# Shaping a nanobody interface with a peptidyl-prolyl isomerase

The target, a peptidyl-prolyl cis-trans isomerase from Actinomycetota: MAASAGSTTTVDPNAPTTTAPAKPEVNIPATLPESLVITTLVEGTGEAAKVGDTISVHYVGVLSADGTEFDNSYDRGEPFSFVLGQGSVIEGWDQGLVGAQVGSRIQLDIPAELAYGAQQKGSVIGPNSPLTFVIDVMAITPA

The starting binder, a nanobody (VHH) of 113 residues: QVQLQESGGGLVQAGGSLRLSCAASGNIIGYFTMGWYRQAPGKEREFVAAINYRGIPDYADSVKGRFTISRDNAKNTVYLQMNSLKPEDTAVYYCASLYMGYWGQGTQVTVSS

The predicted pose of the binder on its target:
């Protein structure tokens, strides 16, 4: 069973979902974010993610300024996994995903200083670019 | 975790060519957008080229037409073919995942006039 499908078995609230949700449309904020804004679009269940847990997600990232997409995992069909709070990802993810639950869909509106700061990332992400992500939490493996 | 190791740097005369390689531990080259950055002495590290999971390249204007990024997923390796090298291309070149925090240690490229 995954969070998006019915089953006769008891659902482990920390178990990975087996059905990936469809890639969402991203609704960028009306004004550029000056601080991290966390919006739960779909509620999850089970234990909340903690620093040190391994989290598996699908995500799509766009520029907050105009919605230009720079990356997504949905087209690859495999979730991305990382250890929360270890600096493996941008700070906006490390802060914003603490407390997330399996099956949740979370929007993060991330100011540049919690993203890539002054760094240019390819031709799309220029210096000082705020970013908006929508993230589906697929699995949490406790530390 | 993931380790990136660059090779292929060296000394070359202006107008020459070099090919850099970046080998990754783990099967990540076909998954992430991978790229090359460079840093000349006294300057900020700057974007050079990237290649996404579909194989679509992206280049800084200063290298477009002279550099070609490519990858070999079976060898878990990304390449940067650098042609028509100029003294201004002298820098330490770093392989990186563009959006994640994985960086190599860098390889020196020196273009003499």
């Amino acid at each position: 069973m995954a969070a998006s499908a019915g089953s006769t078995t008891t659902v482990d609230p920390n178990a990975p979902t087996t059905t990936a949700p469809a890639k969402p449309e991203v609704n960028i904020p009306a004004t550029l974010p000056e601080s991290l804004v966390i919006t739960t679009l779909v509620e999850g269940t089970g234990e909340a993610a903690k620093v040190g847990d391994t989290i598996s997600v699908h995500y799509v990232g766009v520029l907050s300024a105009d919605g230009t997409e720079f990356d997504n995992s949905y087209d690859r069909g495999e979730p991305f996994s990382f250890v929360l709070g270890q600096g493996s990802v941008i700070e906006g993810w490390d802060q914003g995903l603490v407390g997330a639950q399996v099956g949740s869909r979370i929007q993060l509106d991330i100011p540049a200083e919690l993203a890539y700061g002054a760094q240019q990332k390819g031709s799309v992400i220029g210096p000082n670019s705020p970013l908006t992500f929508v993230i589906d939490v697929m699995a949490i493996t406790p530390a | 975790q993931v380790q990136l190791q660059e090779s292929g740097g060296g000394l070359v005369q202006a107008g020459g060519s070099l090919r850099l390689s970046c080998a990754a531990s783990g099967n990540i080259i076909g998954y992430f957008t991978m790229g090359w950055y460079r840093q000349a002495p006294g300057k900020e590290r700057e974007f050079v080229a990237a290649i996404n999971y579909r194989g679509i390249p992206d280049y800084a204007d200063s290298v477009k037409g002279r550099f070609t990024i490519s990858r070999d997923n079976a060898k878990n390796t990304v390449y940067l073919q650098m042609n028509s090298l100029k003294p201004e291309d002298t820098a330490v070149y770093y392989c990186a995942s563009l959006y994640m925090g994985y960086w190599g240690q860098g390889t020196q490229v020196t273009v003499s006039s």

All structures and mutation effects were inferred from computational predictions, not measured. Residues are numbered sequentially along each chain, without an antibody numbering scheme.

The site on the target included aromatic residues on strands (Y59, F70, F80 and F82) and in helices (W93 and Y116). It also took in a charged stretch with D75, R76 and E78, a loop bearing G87, S88 and V89, and a loop region from Q119 to I125. The starting nanobody met the charged stretch with CDR1 and CDR2 and directed CDR3 toward the aromatic residues. The Q119–I125 region lay against CDR2, CDR3 and the binder's framework residues Y37 and F47.

## CDR1 at the charged stretch and CDR3 at the aromatic surface

The first mutant carried Y31R in CDR1. The binder's Y31 rested against target R76, E78 and F80. Its backbone hydrogen-bonded to R76, and its side chain to the backbone of E78, P79 and F80. The mutation was predicted to weaken binding, so the starting sequence remained the best design so far. Arginine kept the backbone bond to R76 and formed a salt bridge with E78, but that charge pair apparently could not replace the ring's packing and the hydroxyl's hydrogen bonds.

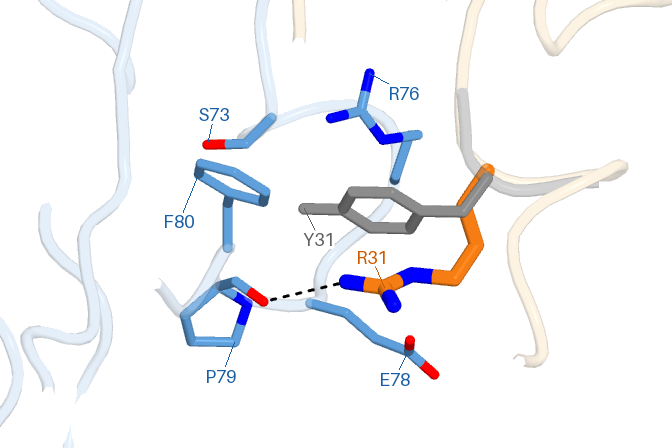
Y31R beside target S73, R76, E78, P79 and F80, with the old side chain in gray, the new one in orange and target residues in blue. The close-ups each come from a single predicted structure, whose polar contacts are dashed; the text counts only contacts that most of the models share.

G101Y put a large ring into CDR3, where glycine had only grazed target S88. The change was predicted to be neutral and was not kept. Tyrosine touched target S88, V89, I90 and Y116, made a main-chain hydrogen bond with S88 and bonded to the backbone of A115. Meanwhile, the binder's Y31 lost its bond to target P79. A longer set of contacts did not by itself mean a stronger modelled interaction.

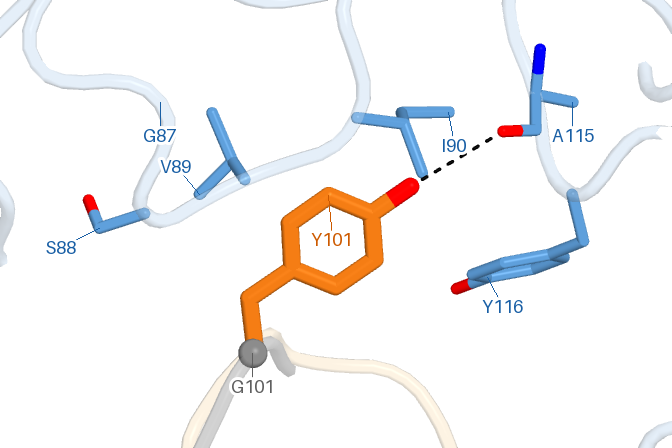
G101Y with target G87, S88, V89, I90, A115 and Y116.

Y99K replaced a CDR3 tyrosine that sat among target F70, D71, Y116, K121 and I125, its backbone hydrogen-bonded to Y116. The modelled interaction became far weaker, and tyrosine stayed. The mutant could not be placed reliably on the target, so its contacts were unknown. A flexible, charged chain was probably a poor substitute for a broad ring in these largely nonpolar surroundings.

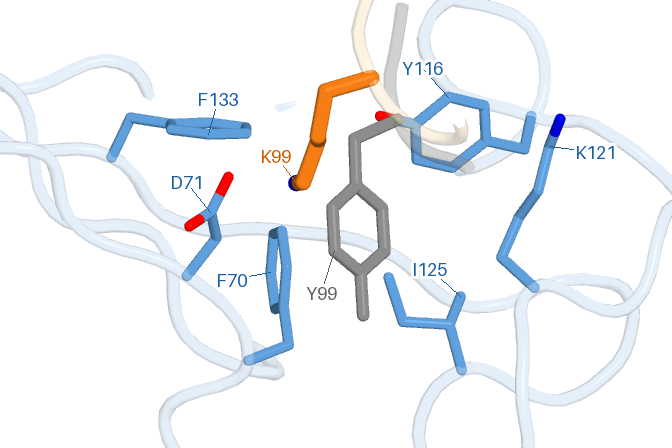
Y99K laid onto the earlier design's pose, with target F70, D71, Y116, K121, I125 and F133.

Y31K returned to the CDR1 tyrosine that lay along target R76, E78 and F80 and bonded to the nearby backbone. This mutation was computed to be unfavorable and was dropped. Lysine retained the backbone bond to R76, leaned on E78 and formed a salt bridge with it. Both lysine and arginine had thus found the acidic partner while losing F80, which suggested that an aromatic surface mattered more here than complementary charge.

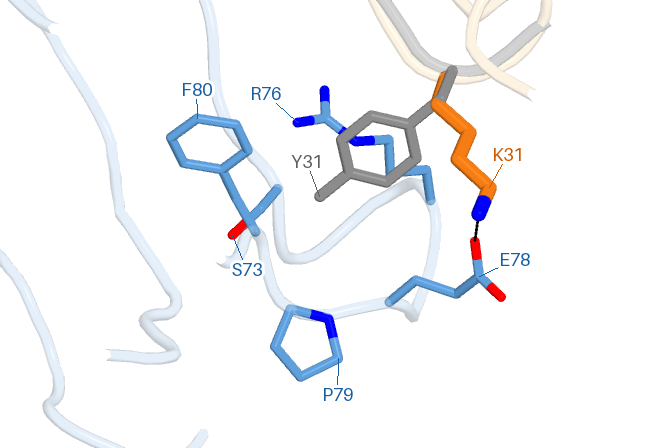
Y31K with target S73, R76, E78, P79 and F80.

M100F changed a CDR3 methionine whose only packing partner was target F80. It was predicted to strengthen binding, and this mutant became the best design so far. Phenylalanine kept F80 and also reached target Y59 and V89. Elsewhere in the binder, Y99 gained a hydrogen bond to the backbone of target F70, while Y31 lost its bond to P79. The rigid ring probably filled this hydrophobic patch more fully than the slender methionine had.

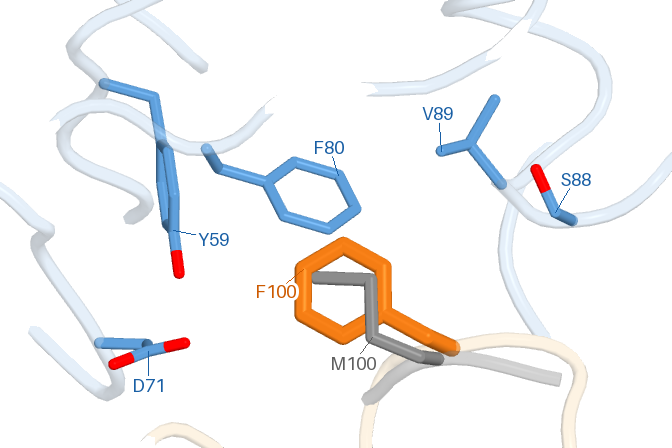
M100F with target Y59, D71, F80, S88 and V89.

With F100 in place, Y99L altered the tyrosine that now touched target F70, D71, Y116 and I125 and had hydrogen bonds with F70 and Y116. The mutation was predicted to be strongly deleterious and was discarded. No dependable arrangement of the complex emerged. Since leucine, like lysine, fell far short, hydrophobicity alone seemed insufficient. The position may have needed the ring, its hydroxyl or both.

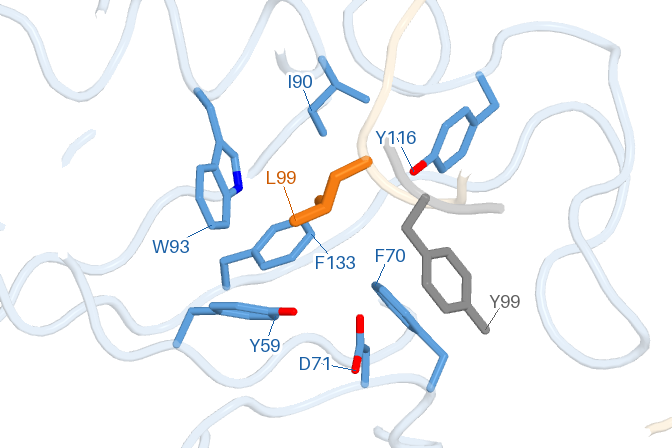
Y99L with target Y59, F70, D71, I90, W93, Y116 and F133.

F100R exchanged the ring lying against target Y59, F80 and V89 for a positively charged side chain. Predicted binding weakened sharply, so F100 was retained. The mutant's position on the target was too uncertain for contacts to be read. A plausible cause was the cost of stripping water from arginine in a patch that had accommodated methionine and favored phenylalanine.

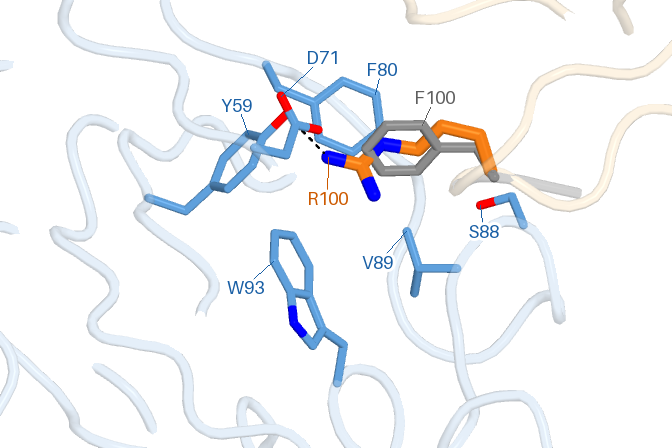
F100R with target Y59, D71, F80, S88, V89 and W93.

F32L shrank a CDR1 side chain that also contacted target F80. The modelled interaction was about as strong as before, and the mutation was not carried forward. Leucine still reached F80. The binder's Y31 lost its packing with F80 and its bonds to the E78 and F80 backbone, while the binder's Y102 came into contact with F80. These shifts may have roughly cancelled.

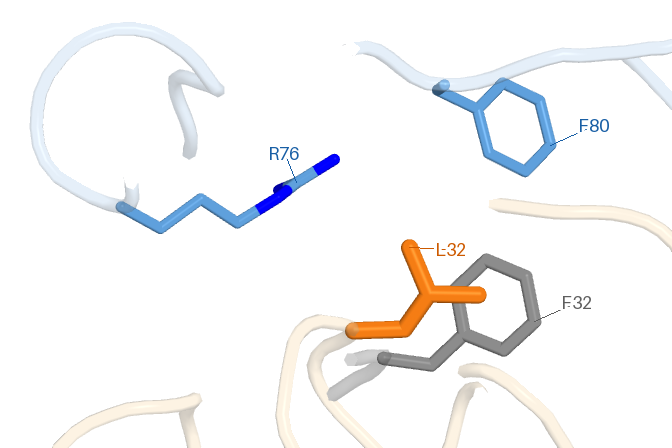
F32L with target R76 and F80.

## Polar contacts around target S88 and D75

G101N revisited the CDR3 glycine, which in the best design so far shared a main-chain hydrogen bond with target S88. The mutation was computed to be favorable and was carried forward alongside M100F. Asparagine preserved that bond, settled against S88 and added a hydrogen bond to the backbone of target G87. A small amide, able to donate and accept hydrogen bonds, seemed well suited to this loop, where the bulky tyrosine had earlier brought no gain.

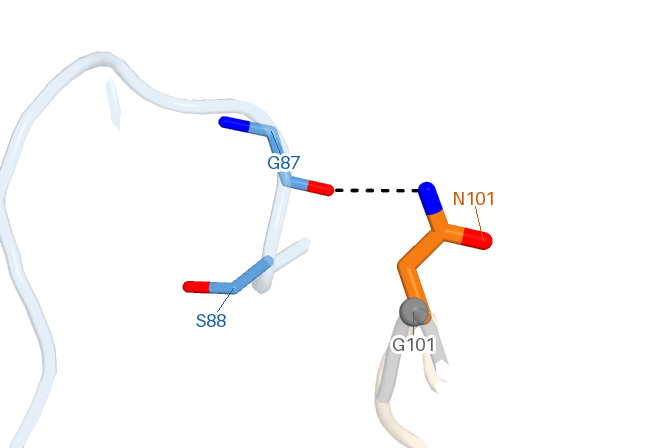
G101N with target G87 and S88.

R54Y lay in CDR2. The arginine had formed a salt bridge with target D75 in the starting design, but by now it only brushed that residue. The predicted effect was neutral, and R54 stayed. Tyrosine rested against D75 and hydrogen-bonded to it. Such a contact may have offered little over the bonds that both groups could make with water.

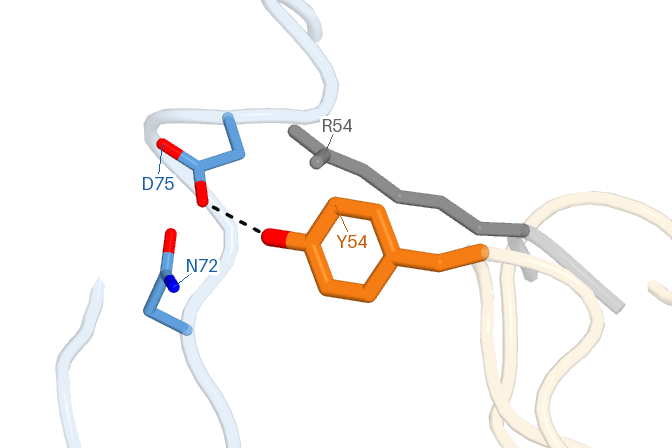
R54Y with target N72 and D75.

N101D turned the amide that touched target S88 and bonded to the G87 backbone into a carboxylate of nearly the same shape. The modelled interaction got weaker, and asparagine was kept. Aspartate made only marginal contact with G87 and S88. The binder's F100 also lost a contact it had by then acquired with target W93, and its Y102 lost one with S88. Aspartate's charged side chain cannot donate a hydrogen bond to a backbone carbonyl and is costly to desolvate, which probably loosened this part of CDR3.

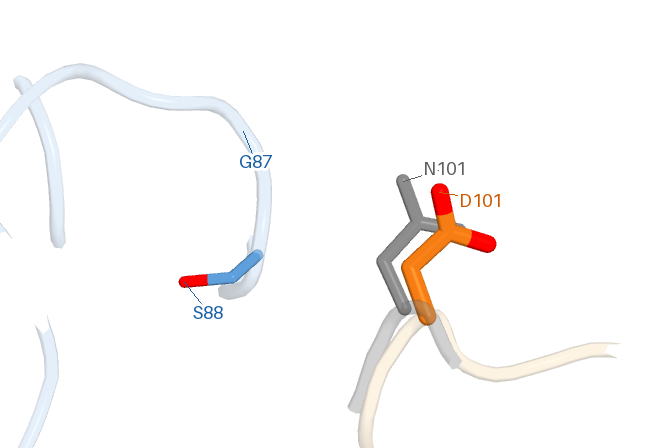
N101D with target G87 and S88.

N101Q lengthened the same asparagine, the partner of target G87 and S88, by one methylene group. Predicted binding was essentially unchanged, so N101 remained. Glutamine held the main-chain bond with S88 and lay against G87, S88 and V89, though without the hydrogen bond to G87. That particular bond therefore seemed replaceable by packing, and either uncharged amide suited the position.

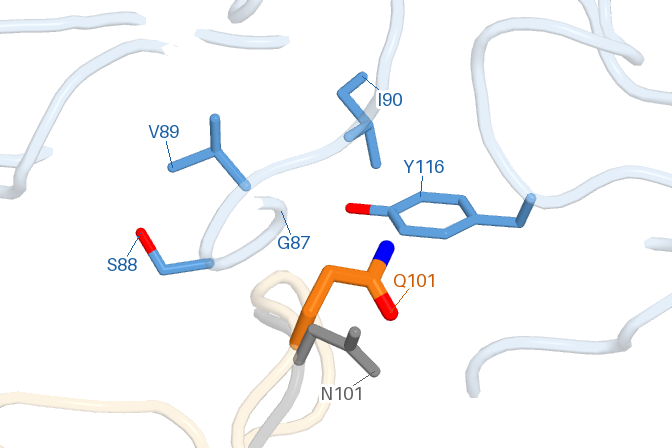
N101Q with target G87, S88, V89, I90 and Y116.

R54Q removed the positive charge from the CDR2 residue that skimmed target D75. This mutation was predicted to be neutral and was not adopted. Glutamine had no consistent contact with the target. With arginine, tyrosine and glutamine all faring alike, position 54 appeared to contribute little at this stage.

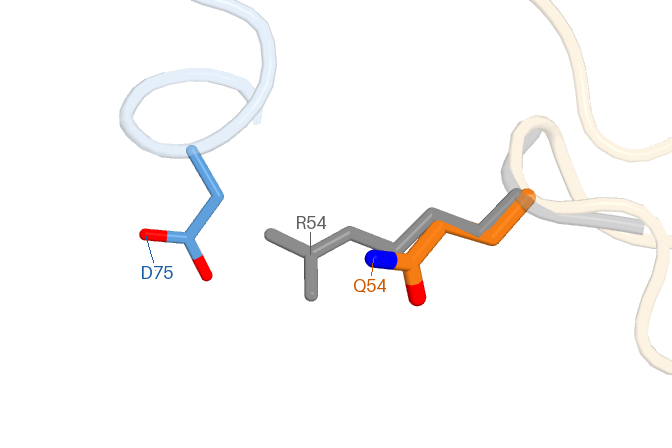
R54Q with target D75.

## The target's K121 loop and the surface around F80

L98E introduced an acid into CDR3, where leucine lay against target K121 and hydrogen-bonded to it through the backbone. It was computed to be highly unfavorable and was rejected. Glutamate still touched K121 but formed no salt bridge, and its backbone bonded to target Y116 instead.

Other binder residues shifted too. Y37 traded its bond to the backbone of target Q120 for one to G122, while R45 and S97 gained bonds to target Q119 and K121, respectively. D58 lost its packing with target S123, and Y99 its packing with target Y116. Leucine had probably fitted the nonpolar stem of K121 and helped keep the neighboring contacts aligned.

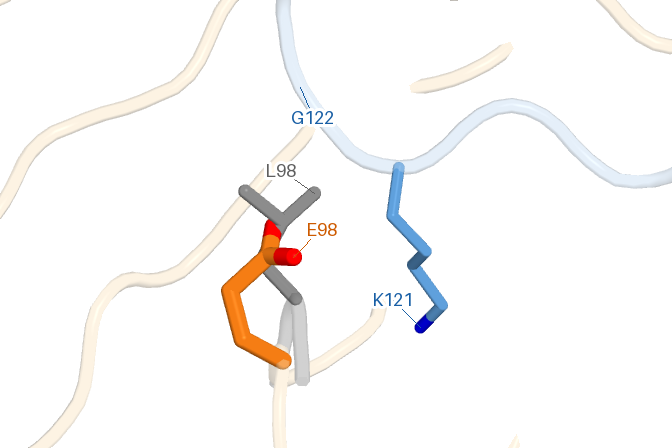
L98E with target K121 and G122.

Y31W enlarged the CDR1 ring that contacted target R76, E78 and F80 and bonded to the backbone of E78 and F80. The mutation was predicted to be beneficial, and it joined M100F and G101N in the best design so far. Tryptophan spread across target Y59, S73, R76, P79 and F80. It kept the hydrogen bonds with R76 and the E78 backbone, though not the one to F80. Its broader face likely outweighed that loss, in keeping with the poorer predictions for the nonaromatic arginine and lysine.

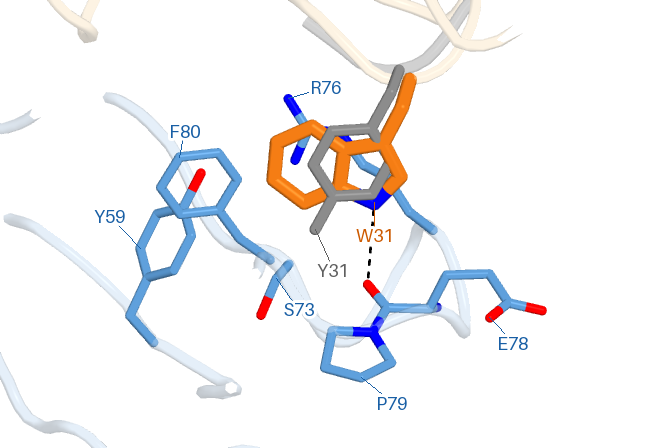
Y31W with target Y59, S73, R76, E78, P79 and F80.

D58P replaced a CDR2 aspartate that nestled against target G122 and S123 and hydrogen-bonded to both the backbone and the side chain of S123. The modelled interaction became much weaker, and D58 was retained. Proline still touched S123 but made no hydrogen bond to it, and the binder's Y53 lost its packing with target D75. The missing polar bonds were a likely cause, although proline may also have strained the binder's backbone.

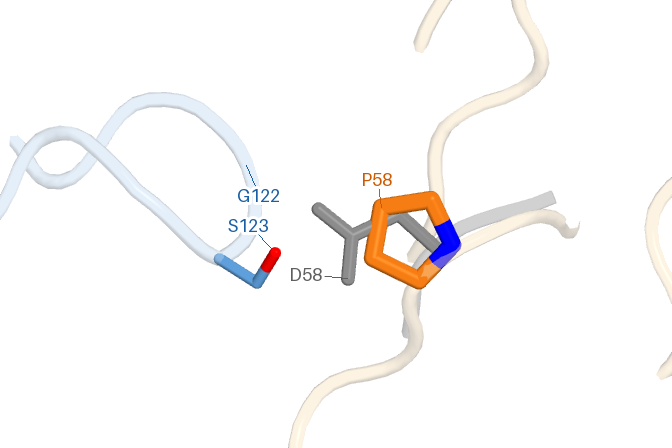
D58P with target G122 and S123.

Y102F removed the hydroxyl from a CDR3 tyrosine that lay against target F80 and S88. Predicted binding stayed about the same, and tyrosine was left in place. Phenylalanine touched the same residues, suggesting that the ring supplied these contacts and the hydroxyl was dispensable.

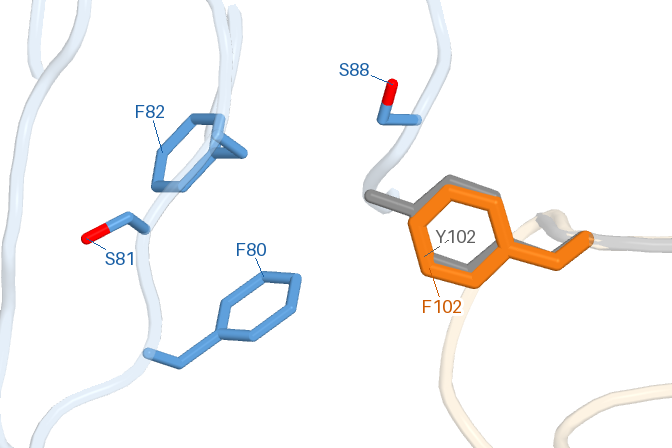
Y102F with target F80, S81, F82 and S88.

## The whole interface

The best design overall combined Y31W/M100F/G101N: QVQLQESGGGLVQAGGSLRLSCAASGNIIGWFTMGWYRQAPGKEREFVAAINYRGIPDYADSVKGRFTISRDNAKNTVYLQMNSLKPEDTAVYYCASLYFNYWGQGTQVTVSS

It was predicted to bind far more strongly than the starting nanobody, and its interface was modelled with confidence.

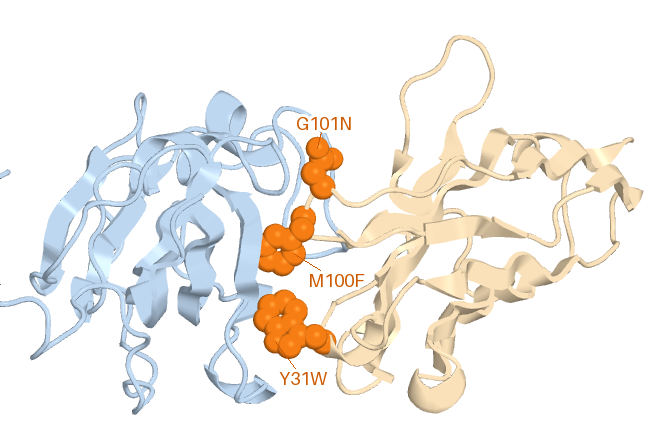
The whole final complex, with the target in pale blue, the binder in pale orange and the side chains that differ from the start as orange spheres.

The predictions favored a binder that met this target with aromatic side chains at positions 31, 99 and 100. Tryptophan did best at 31, along target R76 to F80. Tyrosine was preferred at 99, against target F70 and Y116, and phenylalanine at 100, among target Y59, F80, V89 and W93. Around these rings, the models favored an uncharged amide at 101 for target G87 and S88, leucine at 98 against target K121, and a hydrogen-bonding aspartate at 58 for target S123. Binder positions 32, 54 and 102 tolerated the substitutions tried, although those at 32 and 102 were conservative.

The predictions argued against positive charges at binder positions 31, 99 and 100, leucine at 99, acids at 98 and 101, and proline at 58. Even beside an oppositely charged target residue, trading a well-fitted aromatic or nonpolar side chain for a charge was predicted to weaken binding.